# Minibinder design against a Microbacteriaceae MarR family regulator

The target is a MarR family transcriptional regulator from Microbacteriaceae.

Target sequence: MTDVSSDADTDARAASLARVIERIAVVTREVTARGAYPFQERGLGRASMNLLFALARRDGARVAELAHRLGITSGAVTQTVDTLRAAGLVTSEVSEGDKRGRVIRLSEDARREISGFEREYVEAVAPAFAGLSTHDVLELDRILAAVTIAEER

Starting binder: SILDEAYAFIAGMDSRSPALRRLARITFDYLERRKREAEENGRDTEEIEEDAEDLLNLFFFLYIRS

Predicted starting complex, target first:
């Protein structure tokens, strides 16, 4: 036999979750920001932009890995890497003693543009959180990290 | 156009970000439909395109951090 208090607690939790979902939807618009995306002023083609973002997400990859991640041929990756190297946006490095594969990385300039974009984005959306103290923001971060999100499985 | 850029970005997203890719597709499919409807009715699309730019920047930010 269930306790009436136990049923009320279950209902209160469900009601609060519904409100949380509603508030997340409202907040989502408040965390969008106007601004230039990385590399916008360089006039790069779509293949170049996609490769740069793939490296920004996880830097240091061989051609075959990038081809798999991007869903294109290794030849297309090689051509795009050559273009980006000429533009000074990626480097190609060989590990000491391993000549079979080169690791493609963001150049220092490209990394700086990515980091600048990240910083500018946070600064642009920060006013939406001005009503929260630093401690509140850190607590919100901890609470949200406890929510399990199934990705990459 | 900004929607063309969004679809090119979605197409190039890592296969290991399927939930984010799906969310981006749903978002920009909705915006594309709203843009098409506005054009068919002779309405200005500036607000829709501004929303698309803002949302694409959000997806760039989320993607590079995922």
């Amino acid at each position: 036999m269930t306790d009436v208090s136990s049923d009320a607690d279950t209902d209160a939790r469900a009601a609060s979750l519904a409100r949380v979902i509603e508030r997340i939807a409202v907040v989502t618009r408040e965390v969008t920001a106007r601004g230039a995306y990385p590399f916008q002023e360089r006039g790069l083609g779509r293949a170049s932009m996609n490769l740069l973002f793939a490296l920004a997400r996880r830097d240091g990859a061989r051609v075959a890995e990038l081809a798999h991640r991007l869903g294109i041929t290794s030849g297309a990756v090689t051509q795009t890497v050559d273009t980006l190297r000429a533009a000074g946006l990626v480097t190609s490095e060989v590990s000491e003693g391993d000549k079979r594969g080169r690791v493609i990385r963001l150049s220092e300039d490209a990394r700086r543009e990515i980091s600048g974009f990240e910083r500018e984005y946070v600064e642009a959306v920060a006013p939406a959180f001005a009503g929260l103290s630093t401690h509140d923001v850190l607590e919100l971060d901890r609470i949200l990290a406890a929510v399990t999100i199934a990705e990459e499985r | 156009s900004i929607l063309d850029e969004a679809y090119a970005f979605i197409a190039g997203m890592d296969s290991r970000s399927p939930a984010l890719r799906r969310l981006a597709r749903i978002t920009f499919d909705y915006l594309e439909r709203r843009k098409r409807e506005a054009e068919e009715n002779g309405r200005d699309t500036e607000e829709i395109e501004e929303d698309a730019e803002d949302l694409l920047n959000l997806f760039f930010f989320l993607y590079i951090r995922s």

All structures and effects described here are unverified predictions from a structural model, not measurements.

## 1. D14N

The first mutation to the starting binder, the initial baseline, was D14N. This loop aspartate lay against target R57 and formed salt bridges with R57 and R69.

Grafting D14N onto the baseline was predicted to loosen its grip sharply, and it was dropped. The variant could not be placed reliably. Asparagine is similar in size but neutral, so the charge probably mattered beside these arginines.

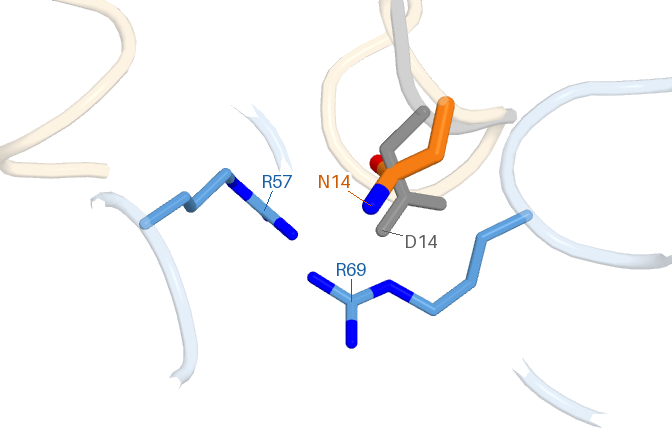
D14N, laid onto the earlier pose, near target R57 and R69, with the old side chain gray, the new one orange and target residues blue. Each close-up shows one of several predicted models, with close polar atoms joined by dashes; the text counts only contacts that most of the models share.

## 2. F61L

F61L changed a helix 3 residue that rested on target F117, E118, Y121 and V122.

The binder bearing F61L was predicted to engage the target far less tightly than the baseline, and was discarded. No dependable pose emerged. Leucine is hydrophobic too, but presumably could not cover this patch as a flat ring did.

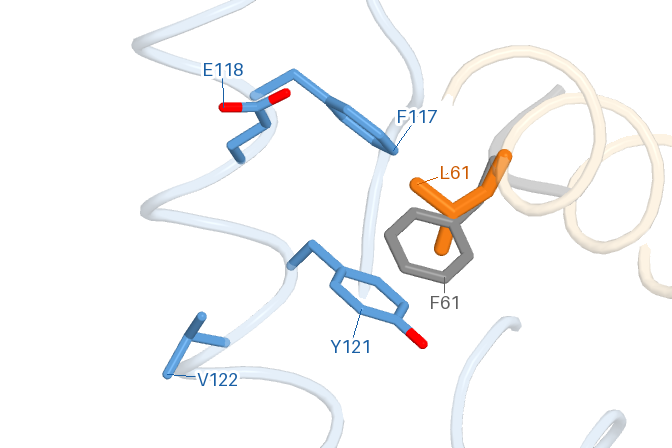
F61L with target F117, E118, Y121 and V122.

## 3. F60M

F60M replaced the neighboring ring, which sat among target Y37, F53 and F117.

The predicted effect on binding was positive, and F60M entered the baseline. Methionine touched the same residues, so the contacts alone did not explain the gain. Its flexible chain may have fitted between the aromatic rings more easily.

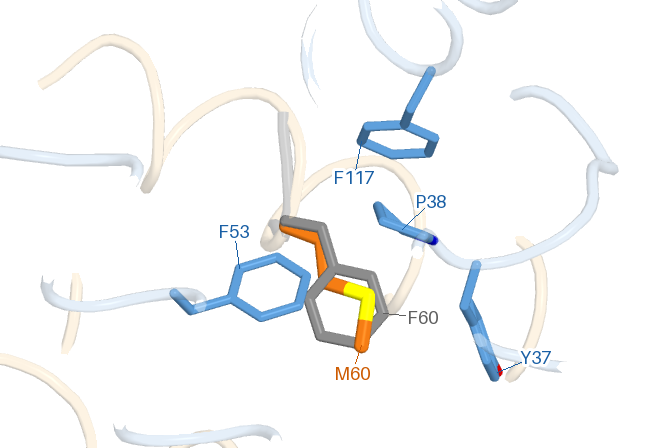
F60M with target Y37, P38, F53 and F117.

## 4. E5F

E5F altered helix 1, where the glutamate only grazed target Y37 and R46 in the current baseline.

When E5F was modeled, the complex was stabilized, and the mutation was kept. F5 lay against target Y37 and M49, while binder D14 gained a salt bridge to target R58. The ring likely buried hydrophobic surface that glutamate used poorly.

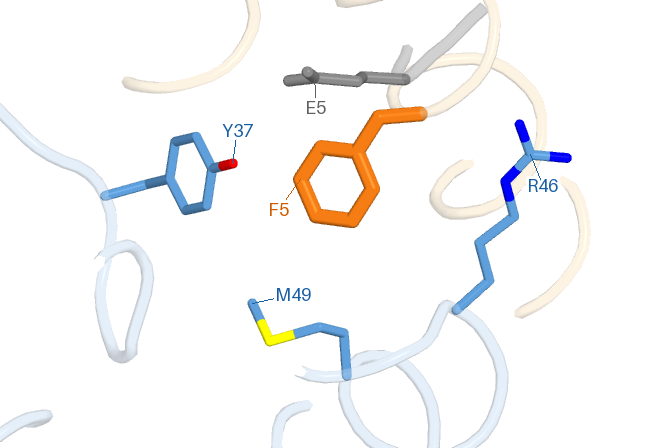
E5F with target Y37, R46 and M49.

## 5. F61Y

F61Y added a hydroxyl to the ring that covered target F117, E118, Y121 and V122.

With F61Y, the target was expected to be held about equally tightly, so the baseline stood. Tyrosine preserved those contacts. Together with step 2, this suggested that the ring mattered and the hydroxyl was simply tolerated.

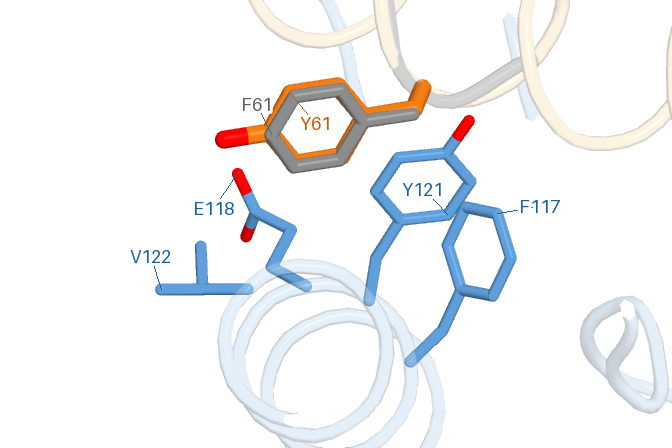
F61Y with target F117, E118, Y121 and V122.

## 6. L58H

L58H exchanged a helix 3 leucine that leaned on target Y121.

Adding L58H to the baseline loosened its predicted grip, and it was not retained. Histidine touched target V31 and Y121, hydrogen bonding to Y121 and the V31 backbone. However, binder D54 lost its salt bridge to target R34, and binder I64 lost contact with target E118. Those losses may have outweighed the new bonds.

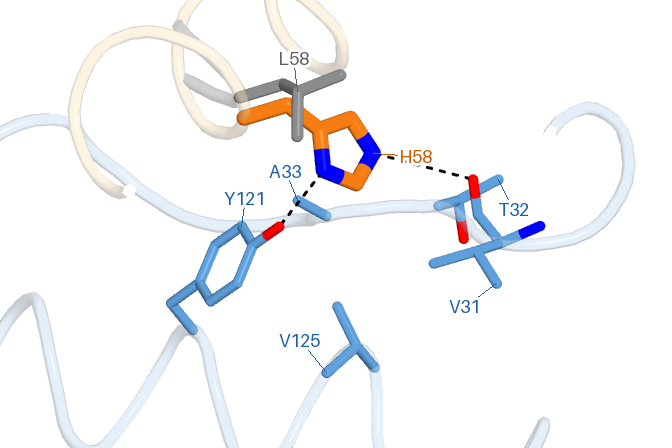
L58H with target V31, T32, A33, Y121 and V125.

## 7. S17D, A19G, R22L and L55V

S17D, A19G, R22L and L55V came together. Loop residue S17 hydrogen bonded to target R57, L55 touched target T32, and A19 and R22 in helix 2 had no lasting target contact.

This variant was predicted to engage the target about as tightly as the baseline, which stayed in place. D17 formed a salt bridge with target R57, but binder D14 no longer lay against that arginine, and V55 made no steady contact. Gains and losses may have canceled.

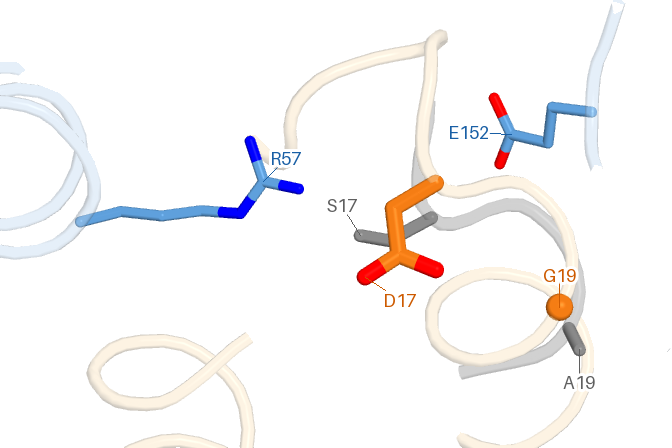
S17D and A19G with target R57 and E152.

## 8. E50K, L58V, F61M and I64V

E50K, L58V, F61M and I64V all fell in helix 3. On the target, E50 paired with R34, L58 touched Y121, F61 covered the patch from F117 to V122, and I64 nestled among F53, A56, I114, F117 and E118.

The computed effect on binding was strongly negative, and the set was rejected. The complex had no trustworthy arrangement. Trimming several hydrophobic side chains while placing lysine near an arginine plausibly hurt, but no single cause could be isolated.

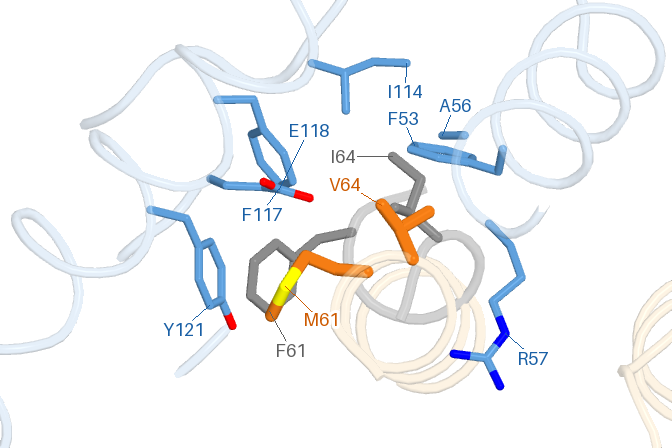
I64V and F61M with target F53, A56, R57, I114, F117, E118 and Y121.

## 9. E50N, F61R, Y63R and I64L

E50N, F61R and I64L revisited the salt bridge and hydrophobic contacts of step 8. They came with Y63R, whose tyrosine lay against target F53 and R57.

When these were modeled, the complex was severely destabilized, and none was kept. The binder's position was uncertain. Swapping aromatic rings for arginines probably suited neither the hydrophobic surface nor target R57, though the other mutations may have contributed.

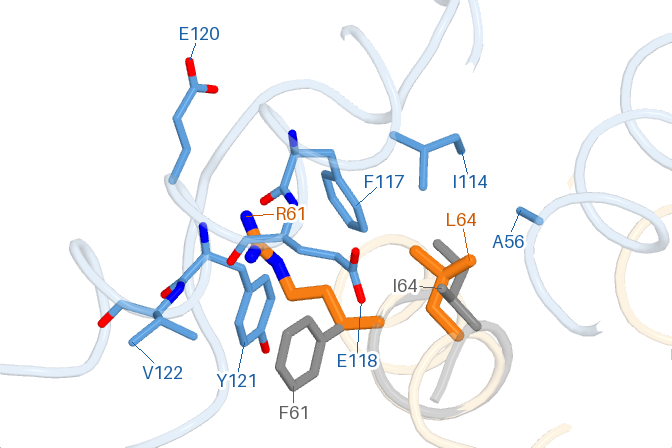
I64L and F61R, laid onto the earlier pose, with target A56, I114, F117, E118, Y121 and V122.

## 10. L58I

L58I substituted an isomer for the leucine beside target Y121.

With L58I, the target was expected to be held much more weakly, so leucine stayed. No credible pose remained to explain why. Isoleucine branches close to the backbone, which may have strained the helix or crowded the target.

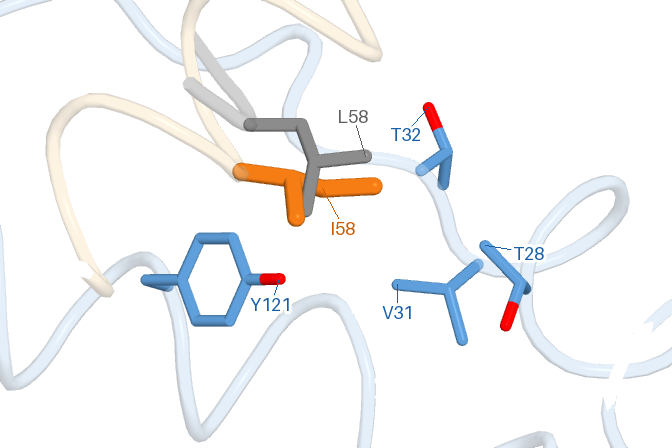
L58I with target T28, V31, T32 and Y121.

## 11. D14E, E53Q, L55W and L58H

This step combined D14E, E53Q, L55W and L58H. D14 formed salt bridges with target R57 and R58, E53 had no steady partner, and L55 and L58 touched target T32 and Y121, respectively.

Grafting the set onto the baseline improved its predicted grip, and all were carried forward. E14 paired with target R57, R58 and R69, Q53 hydrogen bonded to the target G35 backbone, and W55 reached target T28. H58 repeated its contacts from step 6. Since L58H alone had been unfavorable, the gain probably came from the other mutations or from the combination.

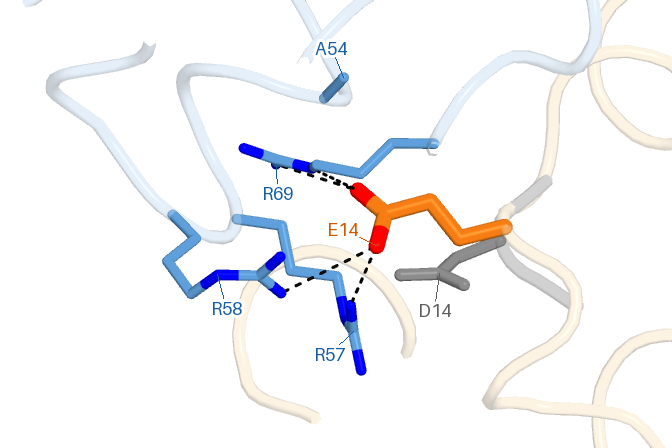
D14E with target A54, R57, R58 and R69.

## 12. S17G, D51N, L56E and R65L

Next came S17G, D51N, L56E and R65L. S17 and D51 only brushed target R57 and R34, respectively, while L56 rested on target Y37 and R65 formed a salt bridge with target E118.

The resulting binder was predicted to engage the target far less tightly, and the baseline stood. It could not be positioned with confidence. Losing the salt bridge and putting a charge against target Y37 were both possible causes.

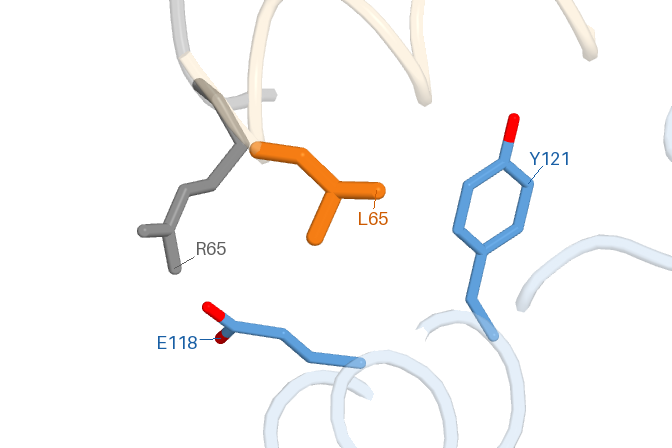
R65L with target E118 and Y121.

## 13. L56Q

L56Q put a neutral polar side chain where leucine met target Y37.

The predicted effect on binding was roughly neutral, and leucine was retained. Glutamine still touched target Y37, suggesting that this position did not need a strictly hydrophobic residue. Elsewhere, binder F5 gained contact with target F53 while binder I64 lost it.

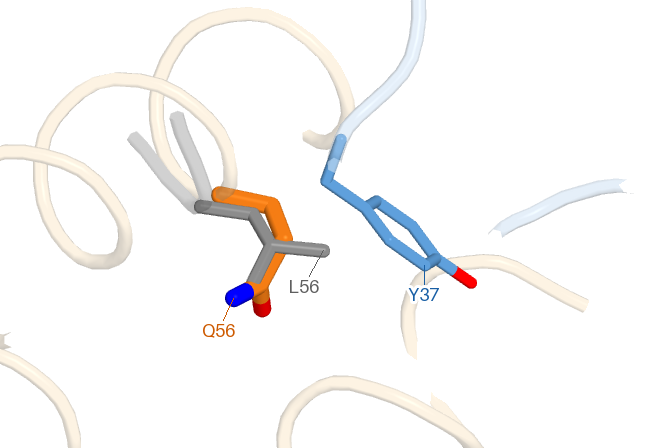
L56Q with target Y37.

## 14. R16S, D54G and F61Y

R16S, D54G and F61Y were made together. R16 sat near the like-charged target R58. D54 touched target T32, hydrogen bonded to the A33 and R34 backbone, and paired with R34. F61 still covered the patch around target Y121.

When the set was modeled, the complex was stabilized, and it became the baseline. S16 skimmed target R57, G54 had only faint contacts, and Y61 kept target E118, Y121 and V122. Binder Q53 now lay against target R34. F61Y had been neutral in step 5, so relief of charge repulsion or a closer fit at the target loop seemed likelier explanations, though neither was tested alone.

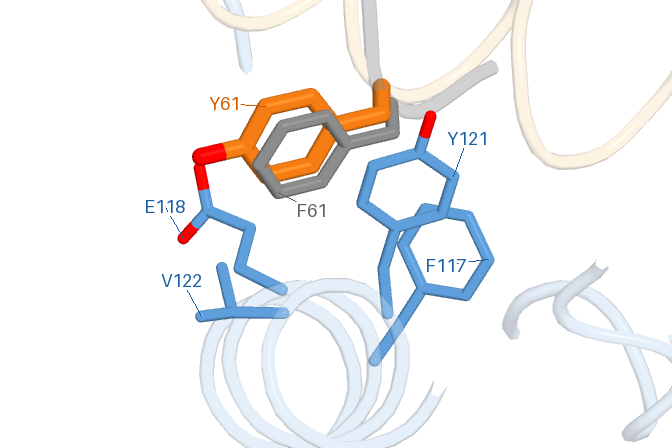
F61Y with target F117, E118, Y121 and V122.

## 15. N57A

N57A removed a helix 3 amide that hydrogen bonded to the backbone of target A33 and G35 and touched target F117.

With N57A, the target was expected to be held about equally tightly, and the baseline was unchanged. Alanine rested against target G35, and binder Q53 shifted onto target G35 and Y37. The lost hydrogen bonds were apparently dispensable or compensated.

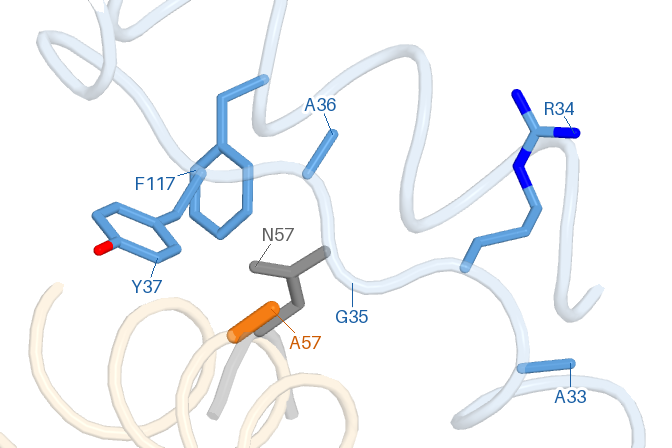
N57A with target A33, R34, G35, A36, Y37 and F117.

## 16. L23P, H58D, M60F and S66N

This step introduced L23P, H58D, M60F and S66N. L23 in helix 2 had no stable target contact. On the target, H58 hydrogen bonded to Y121, M60 sat among Y37, F53 and F117, and S66 hydrogen bonded to R57.

Adding these to the baseline greatly loosened its predicted grip, and they were dropped. Yet D58 hydrogen bonded to target T32 and Y121, F60 kept the same neighbors, and N66 made a backbone hydrogen bond with target R57. The contacts did not account for the loss. Proline may have disrupted helix 2, and M60F reversed the gain of step 3.

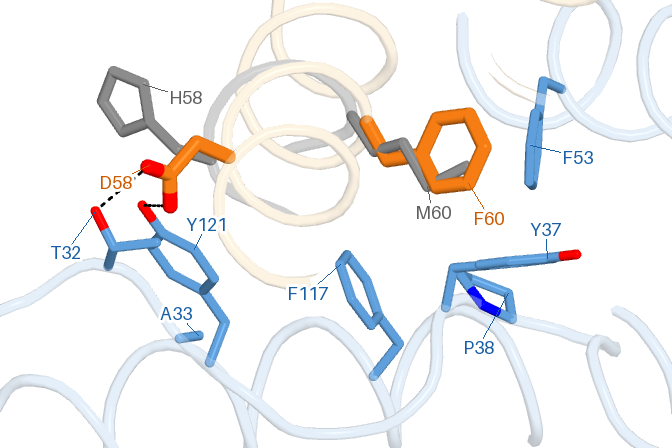
M60F and H58D with target T32, A33, Y37, P38, F53, F117 and Y121.

## 17. E14R, Q53L and Y61M

E14R, Q53L and Y61M each changed an interface residue. On the target, E14 paired with R57 and R69, Q53 touched R34 and hydrogen bonded to the G35 backbone, and Y61 covered E118, Y121 and V122.

This binder was predicted to engage the target less tightly than the baseline, and was set aside. R14 moved to target L70 and G71, L53 touched target G35 and Y37 without the hydrogen bond, and M61 met target F117, E118 and Y121. Losing both the acid and the ring fitted the lessons of steps 1 and 2, but their shares could not be separated.

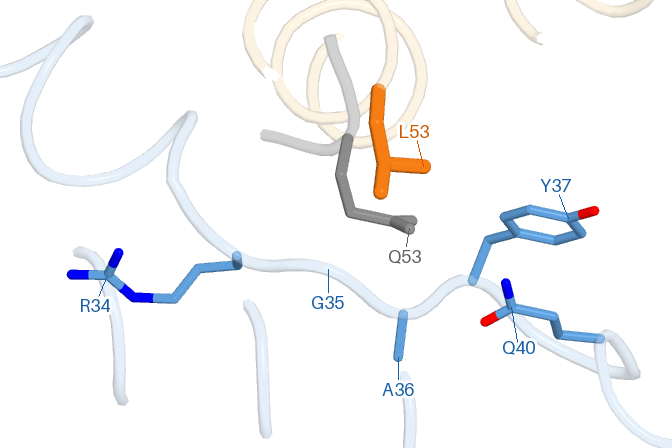
Q53L with target R34, G35, A36, Y37 and Q40.

## The final design and what the target wants

The best design came from step 14 and carried E5F, D14E, R16S, E53Q, D54G, L55W, L58H, F60M and F61Y. It was predicted to bind far better than the starting binder, with a confidently modeled interface.

Final binder: SILDFAYAFIAGMESSSPALRRLARITFDYLERRKREAEENGRDTEEIEEDAQGWLNHFMYLYIRS

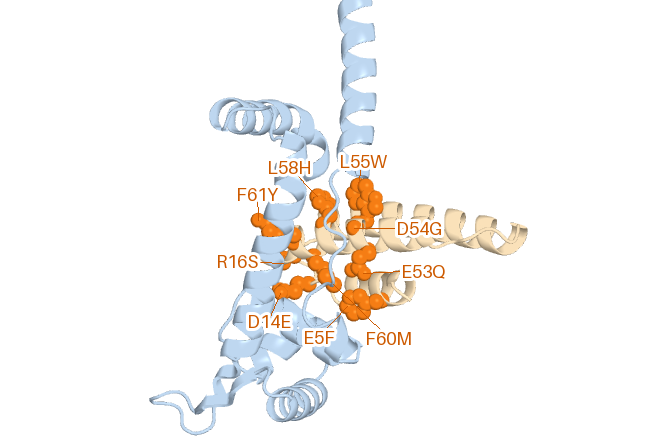
The final complex, with the target pale blue, the binder pale orange and side chains that differ from the start shown as orange spheres.

The predictions favored hydrophobic coverage of target Y37, M49, F53, F117 and Y121. The clearest preferences on the binder were phenylalanine at 5, methionine at 60 and an aromatic ring at 61. Y63 and I64 completed this surface, though neither was varied alone. Position 58 was sensitive to shape: leucine served, and histidine appeared in an improvement only alongside other mutations.

Beside target R57, R58 and R69, the predictions favored an acid at binder position 14 and, less certainly, no positive charge at 16. Binder Q53, W55 and the salt bridges from D51 and R65 were present in the best design, but their individual value remained untested. Binder positions 56 and 57 tolerated glutamine and alanine, respectively.

The predictions argued against neutralizing position 14, isoleucine at 58, leucine at 61 and, tentatively, proline within helix 2. Extra hydrogen bonds alone were a poor guide to predicted binding.